# Reading a nanobody interface on toxin ParE1/3/4

The surface this nanobody covers on toxin ParE1/3/4, from Desulfovibrionaceae, is mostly helical, with hydrophobic and aromatic side chains lying beside glutamates. Nothing here is measured: all structures and effects on binding come from a model.

Target sequence: MAKVVLSPEAIEDILSIHQYILERDGFAQAEAILQRLENKVYSLEKLSLRGKFPDELLDFGNSKIREIQEAPWRIFYYPEKDTIFVLAVLDGRRSMADLLLERLME

Starting binder: QVQLQESGGGLVQPGGSLRLSCAASGTIFGSYLMGWYRQAPGKERELVASIYSDGKAQYAESVEGRFTISRDNVKNTLYLQMNSLKPEDTAMYYCRDRTTNSWGQGTQVTVSS

Here is the predicted structure of the unmutated complex.
């Protein structure tokens, strides 16, 4: 079973989503969204190879970064040995190629 | 990986108080979000309280004003002070480090006359 590790940037992505929903819709809704995101992120322990390669990275020769979705958010990660590194949790309407490549280089 | 161990549960009369502790084997100083959850028999596990790395806390409506979550980074311990306990608070209580998805084994709280 793979170990899931969230990058500092992915943690901040999740916290930003939670805070946004908390201010707009209150605690119950924000917690429900956070639980959905966490469940999806930690599902990668067993299901990491089911994610697709992001369309934005096709032109850059990506064979490493995969994504899964918890609509409207996209969860970007890459497997390495027995660890799954989560790079980002982002709104799916944004172009993400530069951001993802920057986070991968860190 | 952080290992978590809860303590402080027990039998208490309605209106009474208990303080739960969650001792960590590693540091919780860098954990961005920790929480206490509870599960009554036959029910789904639910979040009771959460605390961010900066000390800000959030509570489920059913316990707000009665429960207080806190953390002591020096002792690597998460606490839940439970006051004005009601029979509805009867459950197994678990601590969780949400940064690592680590869970404790749980401590039973039973509120009955």
């Amino acid at each position: 079973m793979a170990k899931v590790v969230l990058s500092p940037e992915a943690i901040e992505d999740i916290l930003s989503i939670h805070q946004y929903i908390l201010e707009r819709d209150g605690f119950a809704q924000a917690e429900a969204i956070l639980q959905r995101l966490e469940n999806k992120v930690y599902s990668l322990e067993k299901l990491s190879l089911r994610g697709k390669f992001p369309d934005e990275l096709l032109d850059f020769g990506n064979s490493k970064i995969r994504e899964i979705q918890e609509a409207p958010w996209r969860i970007f990660y890459y497997p390495e040995k027995d660890t799954i590194f989560v790079l980002a949790v982002l709104d799916g309407r944004r172009s993400m190629a530069d951001l993802l490549l920057e986070r991968l280089m860190e | 990986q952080v290992q978590l161990q809860e303590s402080g549960g027990g039998l208490v009369q309605p209106g009474g108080s208990l303080r739960l502790s969650c001792a960590a084997s590693g540091t919780i100083f860098g954990s961005y979000l920790m929480g206490w959850y509870r599960q009554a028999p036959g029910k789904e596990r639910e979040l009771v309280a959460s605390i961010y790395s900066d000390g800000k806390a959030q509570y489920a409506e059913s316990v707000e004003g009665r429960f207080t979550i806190s953390r002591d980074n020096v002792k690597n311990t998460l606490y839940l002070q439970m006051n004005s306990l009601k029979p509805e608070d009867t459950a197994m209580y678990y601590c969780r480090d949400r940064t690592t998805n680590s869970w404790g084994q749980g401590t039973q709280v039973t509120v009955s006359s």

Numbering is sequential along each chain, not by an antibody scheme. Each variant is made from the running best and replaces it only by outperforming it.

## N101S

Problem: Binder N101, in CDR3, packs against target Y42. Explain what N101S does to predicted binding.

Solution: It impairs predicted binding. The model cannot place the variant confidently, so its contacts are unknown. Serine may be too short to reproduce asparagine's fit against the ring.

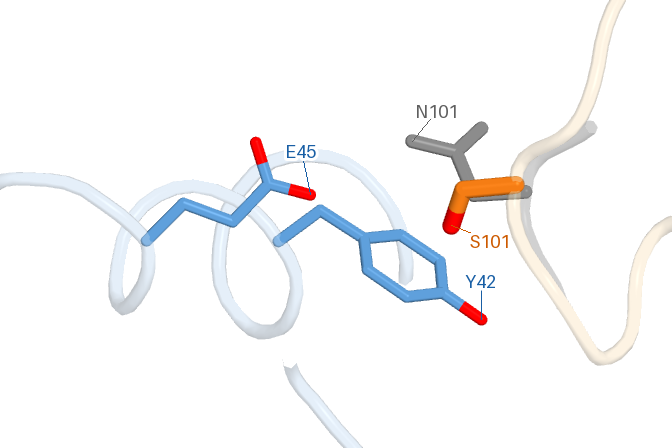
N101S laid onto the earlier pose near target Y42 and E45, with the old side chain gray, the new one orange and target residues blue. These views use one predicted model apiece and draw its polar contacts as dashes; the discussion ignores those that don't recur across predictions.

## L33K

Problem: Binder L33, in CDR1, grazes target L34. Is L33K expected to hurt binding?

Solution: Yes, predicted binding suffers, and no reliable pose emerges. A charged amine probably sits poorly beside the target's leucine.

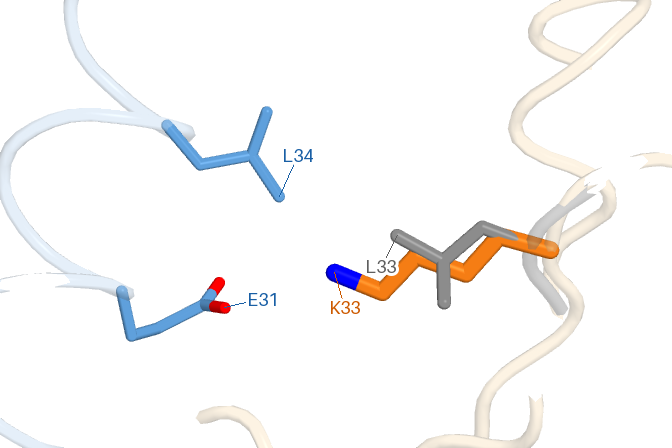
L33K laid onto the earlier pose near target E31 and L34.

## N101D

Problem: Binder N101 rests on target Y42. True or false: the N101D variant is predicted to bind less tightly than the running best.

Solution: True, it is predicted to bind less tightly, and its placement is uncertain. Aspartate keeps asparagine's shape but loses a hydrogen-bond donor and adds a charge that nearby target E45 may repel.

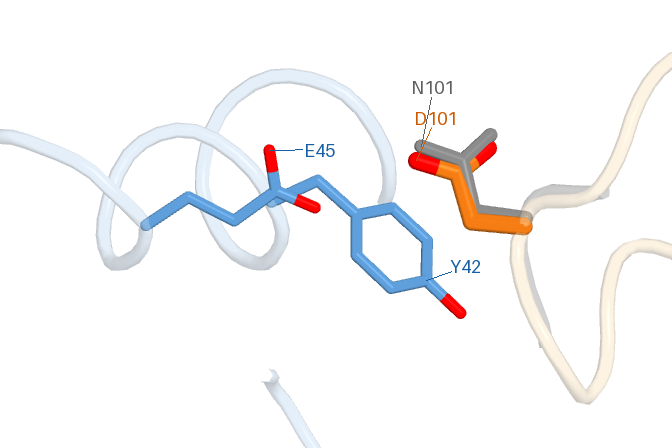
N101D laid onto the earlier pose near target Y42 and E45.

## Q58G+Y59F

Problem: In CDR2, binder Q58 packs against target F27, which binder Y59 only brushes. What does Q58G+Y59F do to predicted affinity?

Solution: It raises predicted affinity, and the pair is carried forward. Both new residues merely skim target F27, so added packing does not explain the gain, and neither substitution can be credited alone.

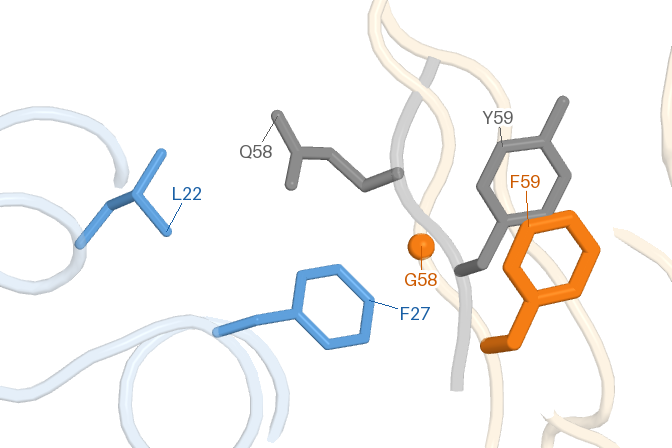
Q58G+Y59F with target L22 and F27.

## S31E

Problem: Binder S31, in CDR1, has no lasting contact with the target. In the model, does S31E tighten or loosen the complex?

Solution: It tightens the modelled complex and joins the running best. The glutamate also lacks a steady partner. Elsewhere, binder L47 gains packing on target F27, while binder Y32 loses target L15. The benefit may be indirect, through loop shape.

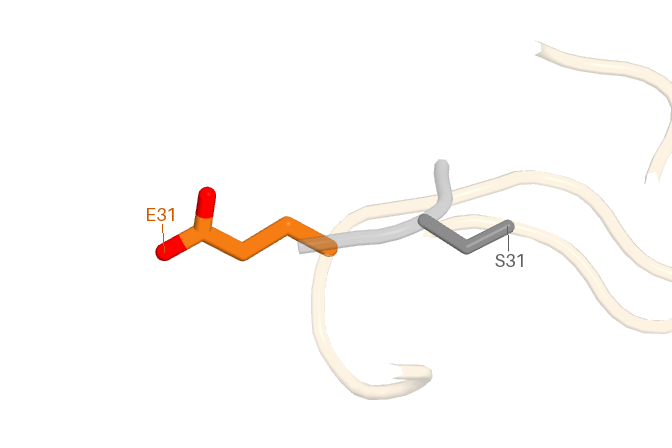
S31E, with the old binder laid onto the new pose and no target residue close enough to draw.

## N101L

Problem: Binder N101 still lies against target Y42. Explain how N101L affects predicted binding.

Solution: It severely impairs predicted binding, leaving no trustworthy pose. Leucine might seem a natural partner for an aromatic ring, but the site apparently needs asparagine's polarity or flat amide.

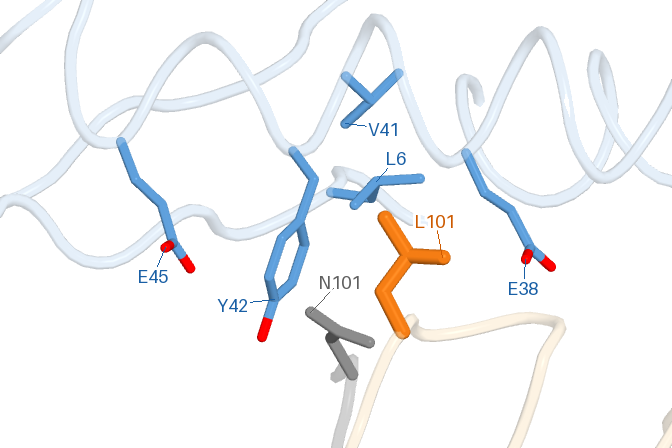
N101L with target residues including E38, Y42 and E45.

## G58Y

Problem: Binder G58 makes only glancing contact with target F27. Would G58Y hurt predicted binding?

Solution: No, it is essentially neutral in the model and is not kept. The tyrosine packs against target F27 and E31, but binder L47 loses its contact with that phenylalanine. One contact may simply replace another.

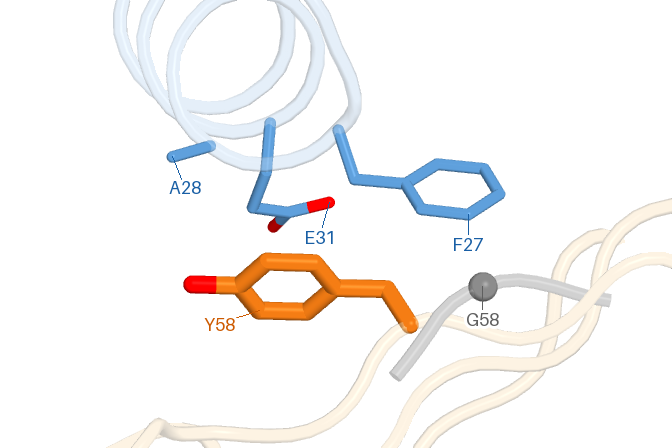
G58Y with target F27, A28 and E31.

## N101G

Problem: N101G removes the binder side chain that meets target Y42. True or false: predicted binding is weaker than for the running best.

Solution: True, it is predicted to be far weaker, with no dependable pose. Serine, aspartate, leucine and glycine all fall short, suggesting that asparagine's combination of shape and neutral polarity matters, perhaps also for holding CDR3 in place.

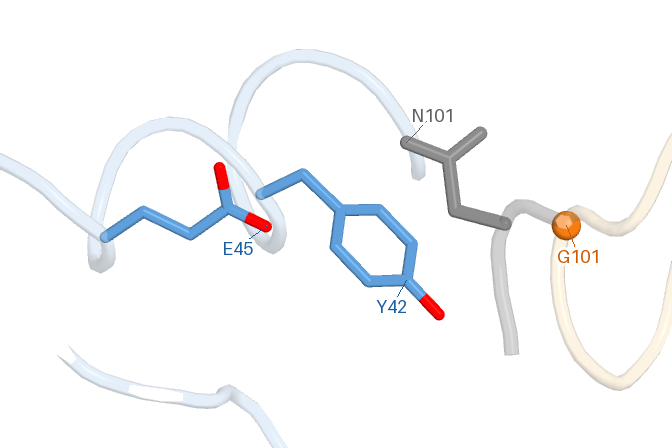
N101G with target Y42 and E45.

## R98Y+T99D

Problem: In CDR3, binder R98 forms salt bridges with target E31 and E38 and packs against target L34 and E38. Binder T99 touches target I11, and both make backbone hydrogen bonds to target Y42. What does R98Y+T99D do to expected affinity?

Solution: It sharply reduces expected affinity, and the model settles on no convincing pose. Removing a positive charge and adding a negative one probably suits this acidic patch badly, though the two effects cannot be separated.

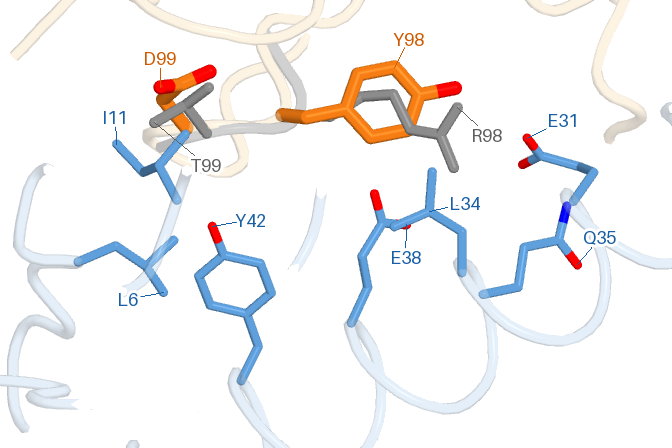
R98Y+T99D laid onto the earlier pose near target residues including I11, E31, E38 and Y42.

## Y32R

Problem: Binder Y32, in CDR1, packs against target I11. Does Y32R tighten or loosen the modelled complex?

Solution: It loosens the modelled complex. Arginine still reaches target I11, but a flexible, charged chain probably covers that hydrophobic residue less well than a ring does.

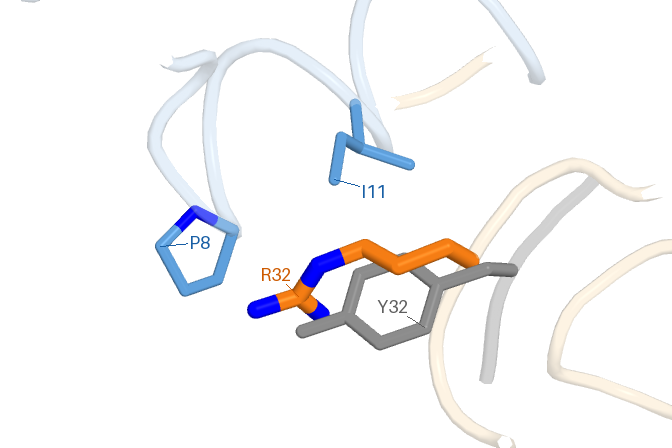
Y32R with target P8 and I11.

## G58P

Problem: Binder G58 just skims target F27. Explain the predicted effect of G58P on binding.

Solution: It impairs predicted binding, even though proline packs against target F27. Since tyrosine is tolerated here, the likelier cause is proline's constrained backbone and missing amide hydrogen, rather than bulk.

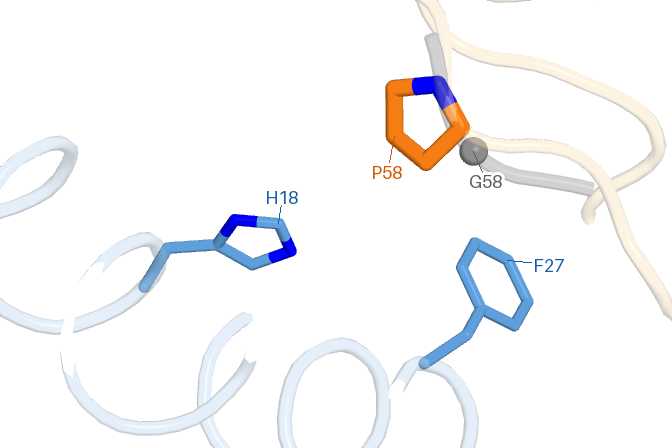
G58P with target H18 and F27.

## T99A

Problem: Binder T99 packs against target I11 and hydrogen-bonds through its backbone to target Y42. Does T99A hurt binding in the model?

Solution: No, predicted binding is about the same, and threonine stays. Alanine preserves both contacts, suggesting that the hydroxyl contributes little.

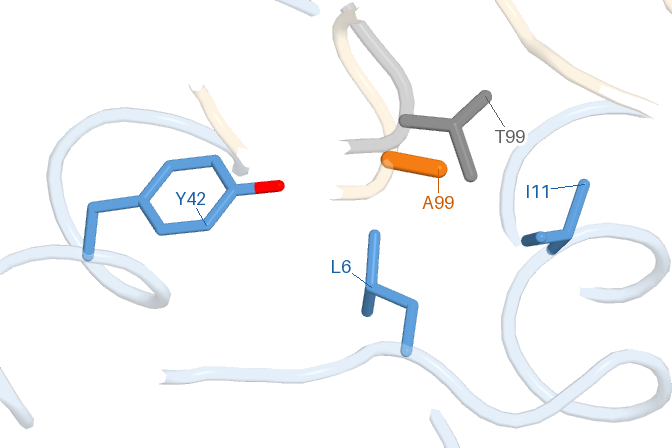
T99A with target L6, I11 and Y42.

## T99F

Problem: Binder T99 again contacts target I11 and Y42. True or false: T99F is predicted to bind less tightly than the running best.

Solution: True, predicted binding weakens. Phenylalanine keeps the backbone hydrogen bond and packs against target I11, I14 and L15, but binder L33 loses its contact with that leucine. The ring may crowd CDR1, costing more than its new contacts return.

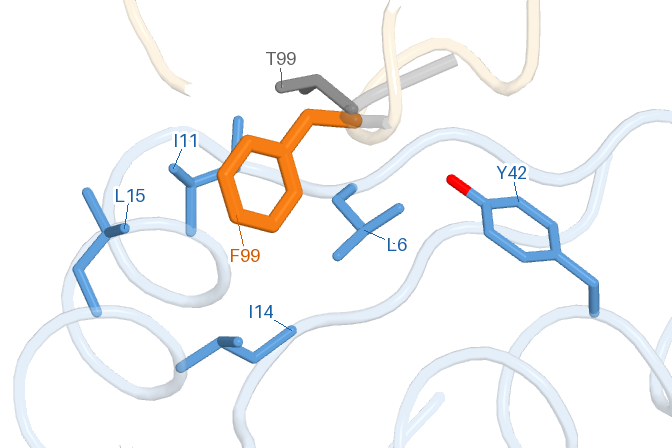
T99F with target residues including I11, I14, L15 and Y42.

## F59L

Problem: Binder F59 only grazes target F27. What does F59L do to computed affinity?

Solution: It reduces computed affinity. Leucine's contact is equally faint, while binder Y52 gains target L15 and binder L33 loses target L34. These shifts offer no clear explanation, though the aromatic ring may help support CDR2.

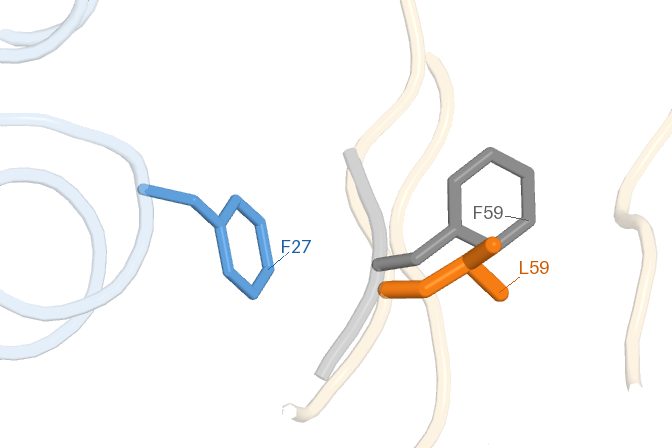
F59L with target F27.

## Y52F+S53T

Problem: In CDR2, binder Y52 packs against and hydrogen-bonds to target H18, and binder S53 brushes target L15. In the model, does Y52F+S53T tighten or loosen the complex?

Solution: Neither; predicted binding is roughly unchanged, and the pair is not adopted. Phenylalanine keeps the packing without the hydrogen bond, and threonine makes no steady contact. The ring seems to matter more than its hydroxyl, unless the substitutions offset each other.

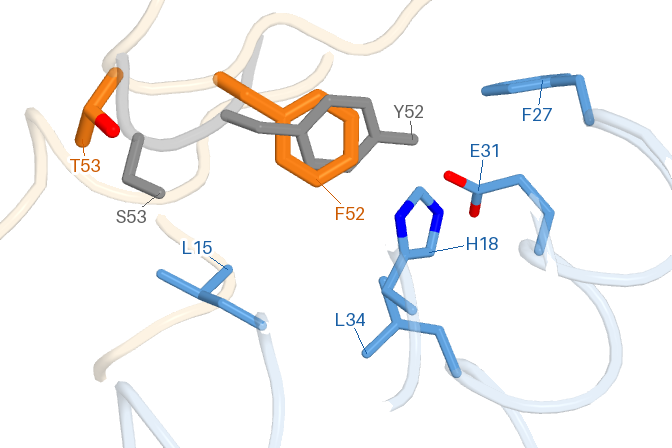
Y52F+S53T with target residues including L15, H18 and F27.

## L33N

Problem: In the running best, binder L33 packs against target L15 and L34. Explain what L33N does to expected binding.

Solution: It greatly impairs expected binding, and the pose becomes unreliable. As with lysine, a polar group between hydrophobic residues probably gives up water without finding a replacement partner.

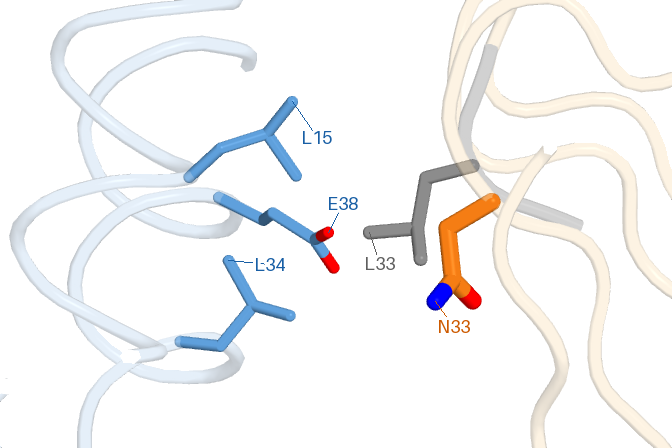
L33N with target L15, L34 and E38.

## S50E+R98Y

Problem: Binder S50, in CDR2, has no steady target contact, while binder R98 bridges target E31 and E38 and also contacts target L34 and Y42. Is S50E+R98Y predicted to hurt binding?

Solution: Yes, predicted binding suffers badly, and no credible pose remains. Both variants containing R98Y fare very poorly, pointing to the lost salt bridges, but each also adds an acid that could share the blame.

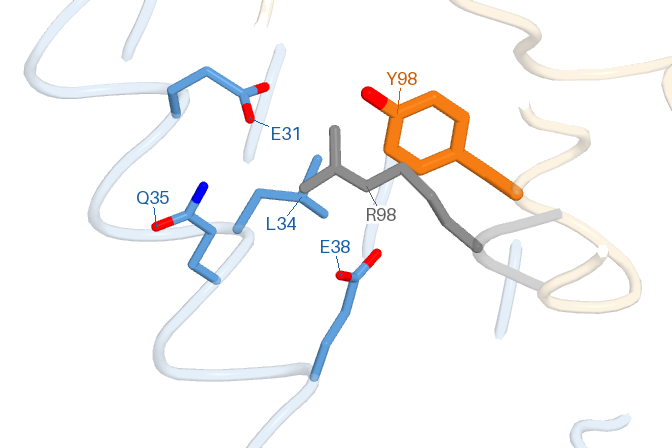
R98Y with target E31, L34, Q35 and E38.

## L33A

Problem: Binder L33 sits against target L15 and L34. True or false: L33A is predicted to bind less tightly than the running best.

Solution: False; it is predicted to bind more tightly and becomes the running best. Alanine has no steady target contact, but binder Y32 gains packing on target I14 and L15, and binder Q1 on target K3. Binder R98 loses packing on target L34 and E38, as does binder T99 on target I11. A smaller residue may let the neighboring tyrosine settle in, without the polarity of lysine or asparagine.

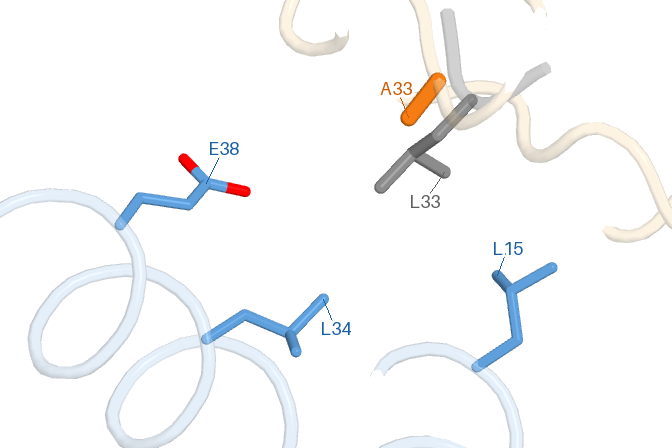
L33A with target L15, L34 and E38.

## E31Y+S53D

Problem: Binder E31 now brushes target I11, and binder S53 brushes target L15. What does E31Y+S53D do to predicted affinity?

Solution: It reduces predicted affinity. Both contacts remain faint. Binder R98 regains target L34, but binder Y52 loses packing on target L15 and L34, and binder K56 loses a hydrogen bond to target Q19. CDR2 may be displaced, though either substitution could be responsible.

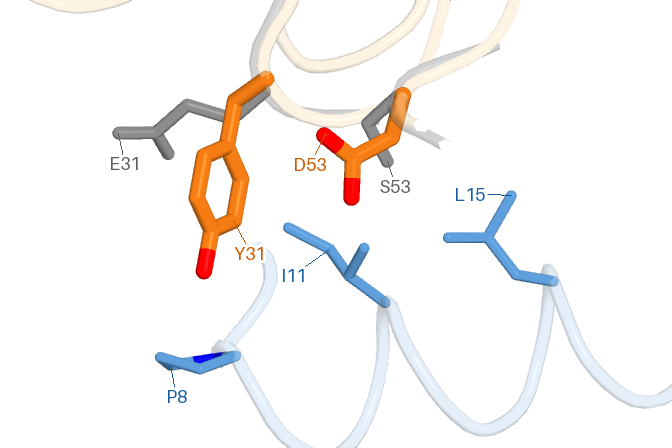
E31Y+S53D with target P8, I11 and L15.

## The best design

The overall best carries S31E+L33A+Q58G+Y59F. It is predicted to bind far better than the starting binder, with moderate confidence in the modelled interface.

Final binder: QVQLQESGGGLVQPGGSLRLSCAASGTIFGEYAMGWYRQAPGKERELVASIYSDGKAGFAESVEGRFTISRDNVKNTLYLQMNSLKPEDTAMYYCRDRTTNSWGQGTQVTVSS

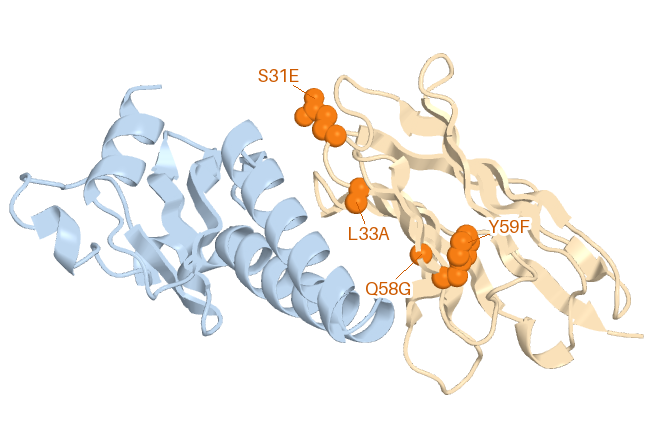
The final complex, with the target pale blue, the binder pale orange and side chains that differ from the start as orange spheres.

## What this target wants

The predictions favor arginines at binder positions 96 and 98, both pairing with target E38 and the latter also with target E31, although position 96 is never varied. At target Y42, they favor asparagine at binder position 101 and backbone hydrogen bonds from positions 98 and 99, with a small side chain at 99.

Aromatic rings cover the hydrophobic surface in the model. Binder Y32 lies over target I11, I14 and L15 and hydrogen-bonds to target E38. Binder Y52 meets target L15, H18, F27 and L34 and hydrogen-bonds to target E31. Around them, the predictions favor a binder with alanine at 33, glutamate at 31, phenylalanine at 59, and glycine or tyrosine at 58.

On the binder, they argue against polar residues at 33, arginine at 32, proline at 58, bulk at 99, replacing N101, and losing R98 while adding an acid. Extra contact is not enough in itself: the modelled gains come from residues that have little direct contact with the target and may help their neighbors fit.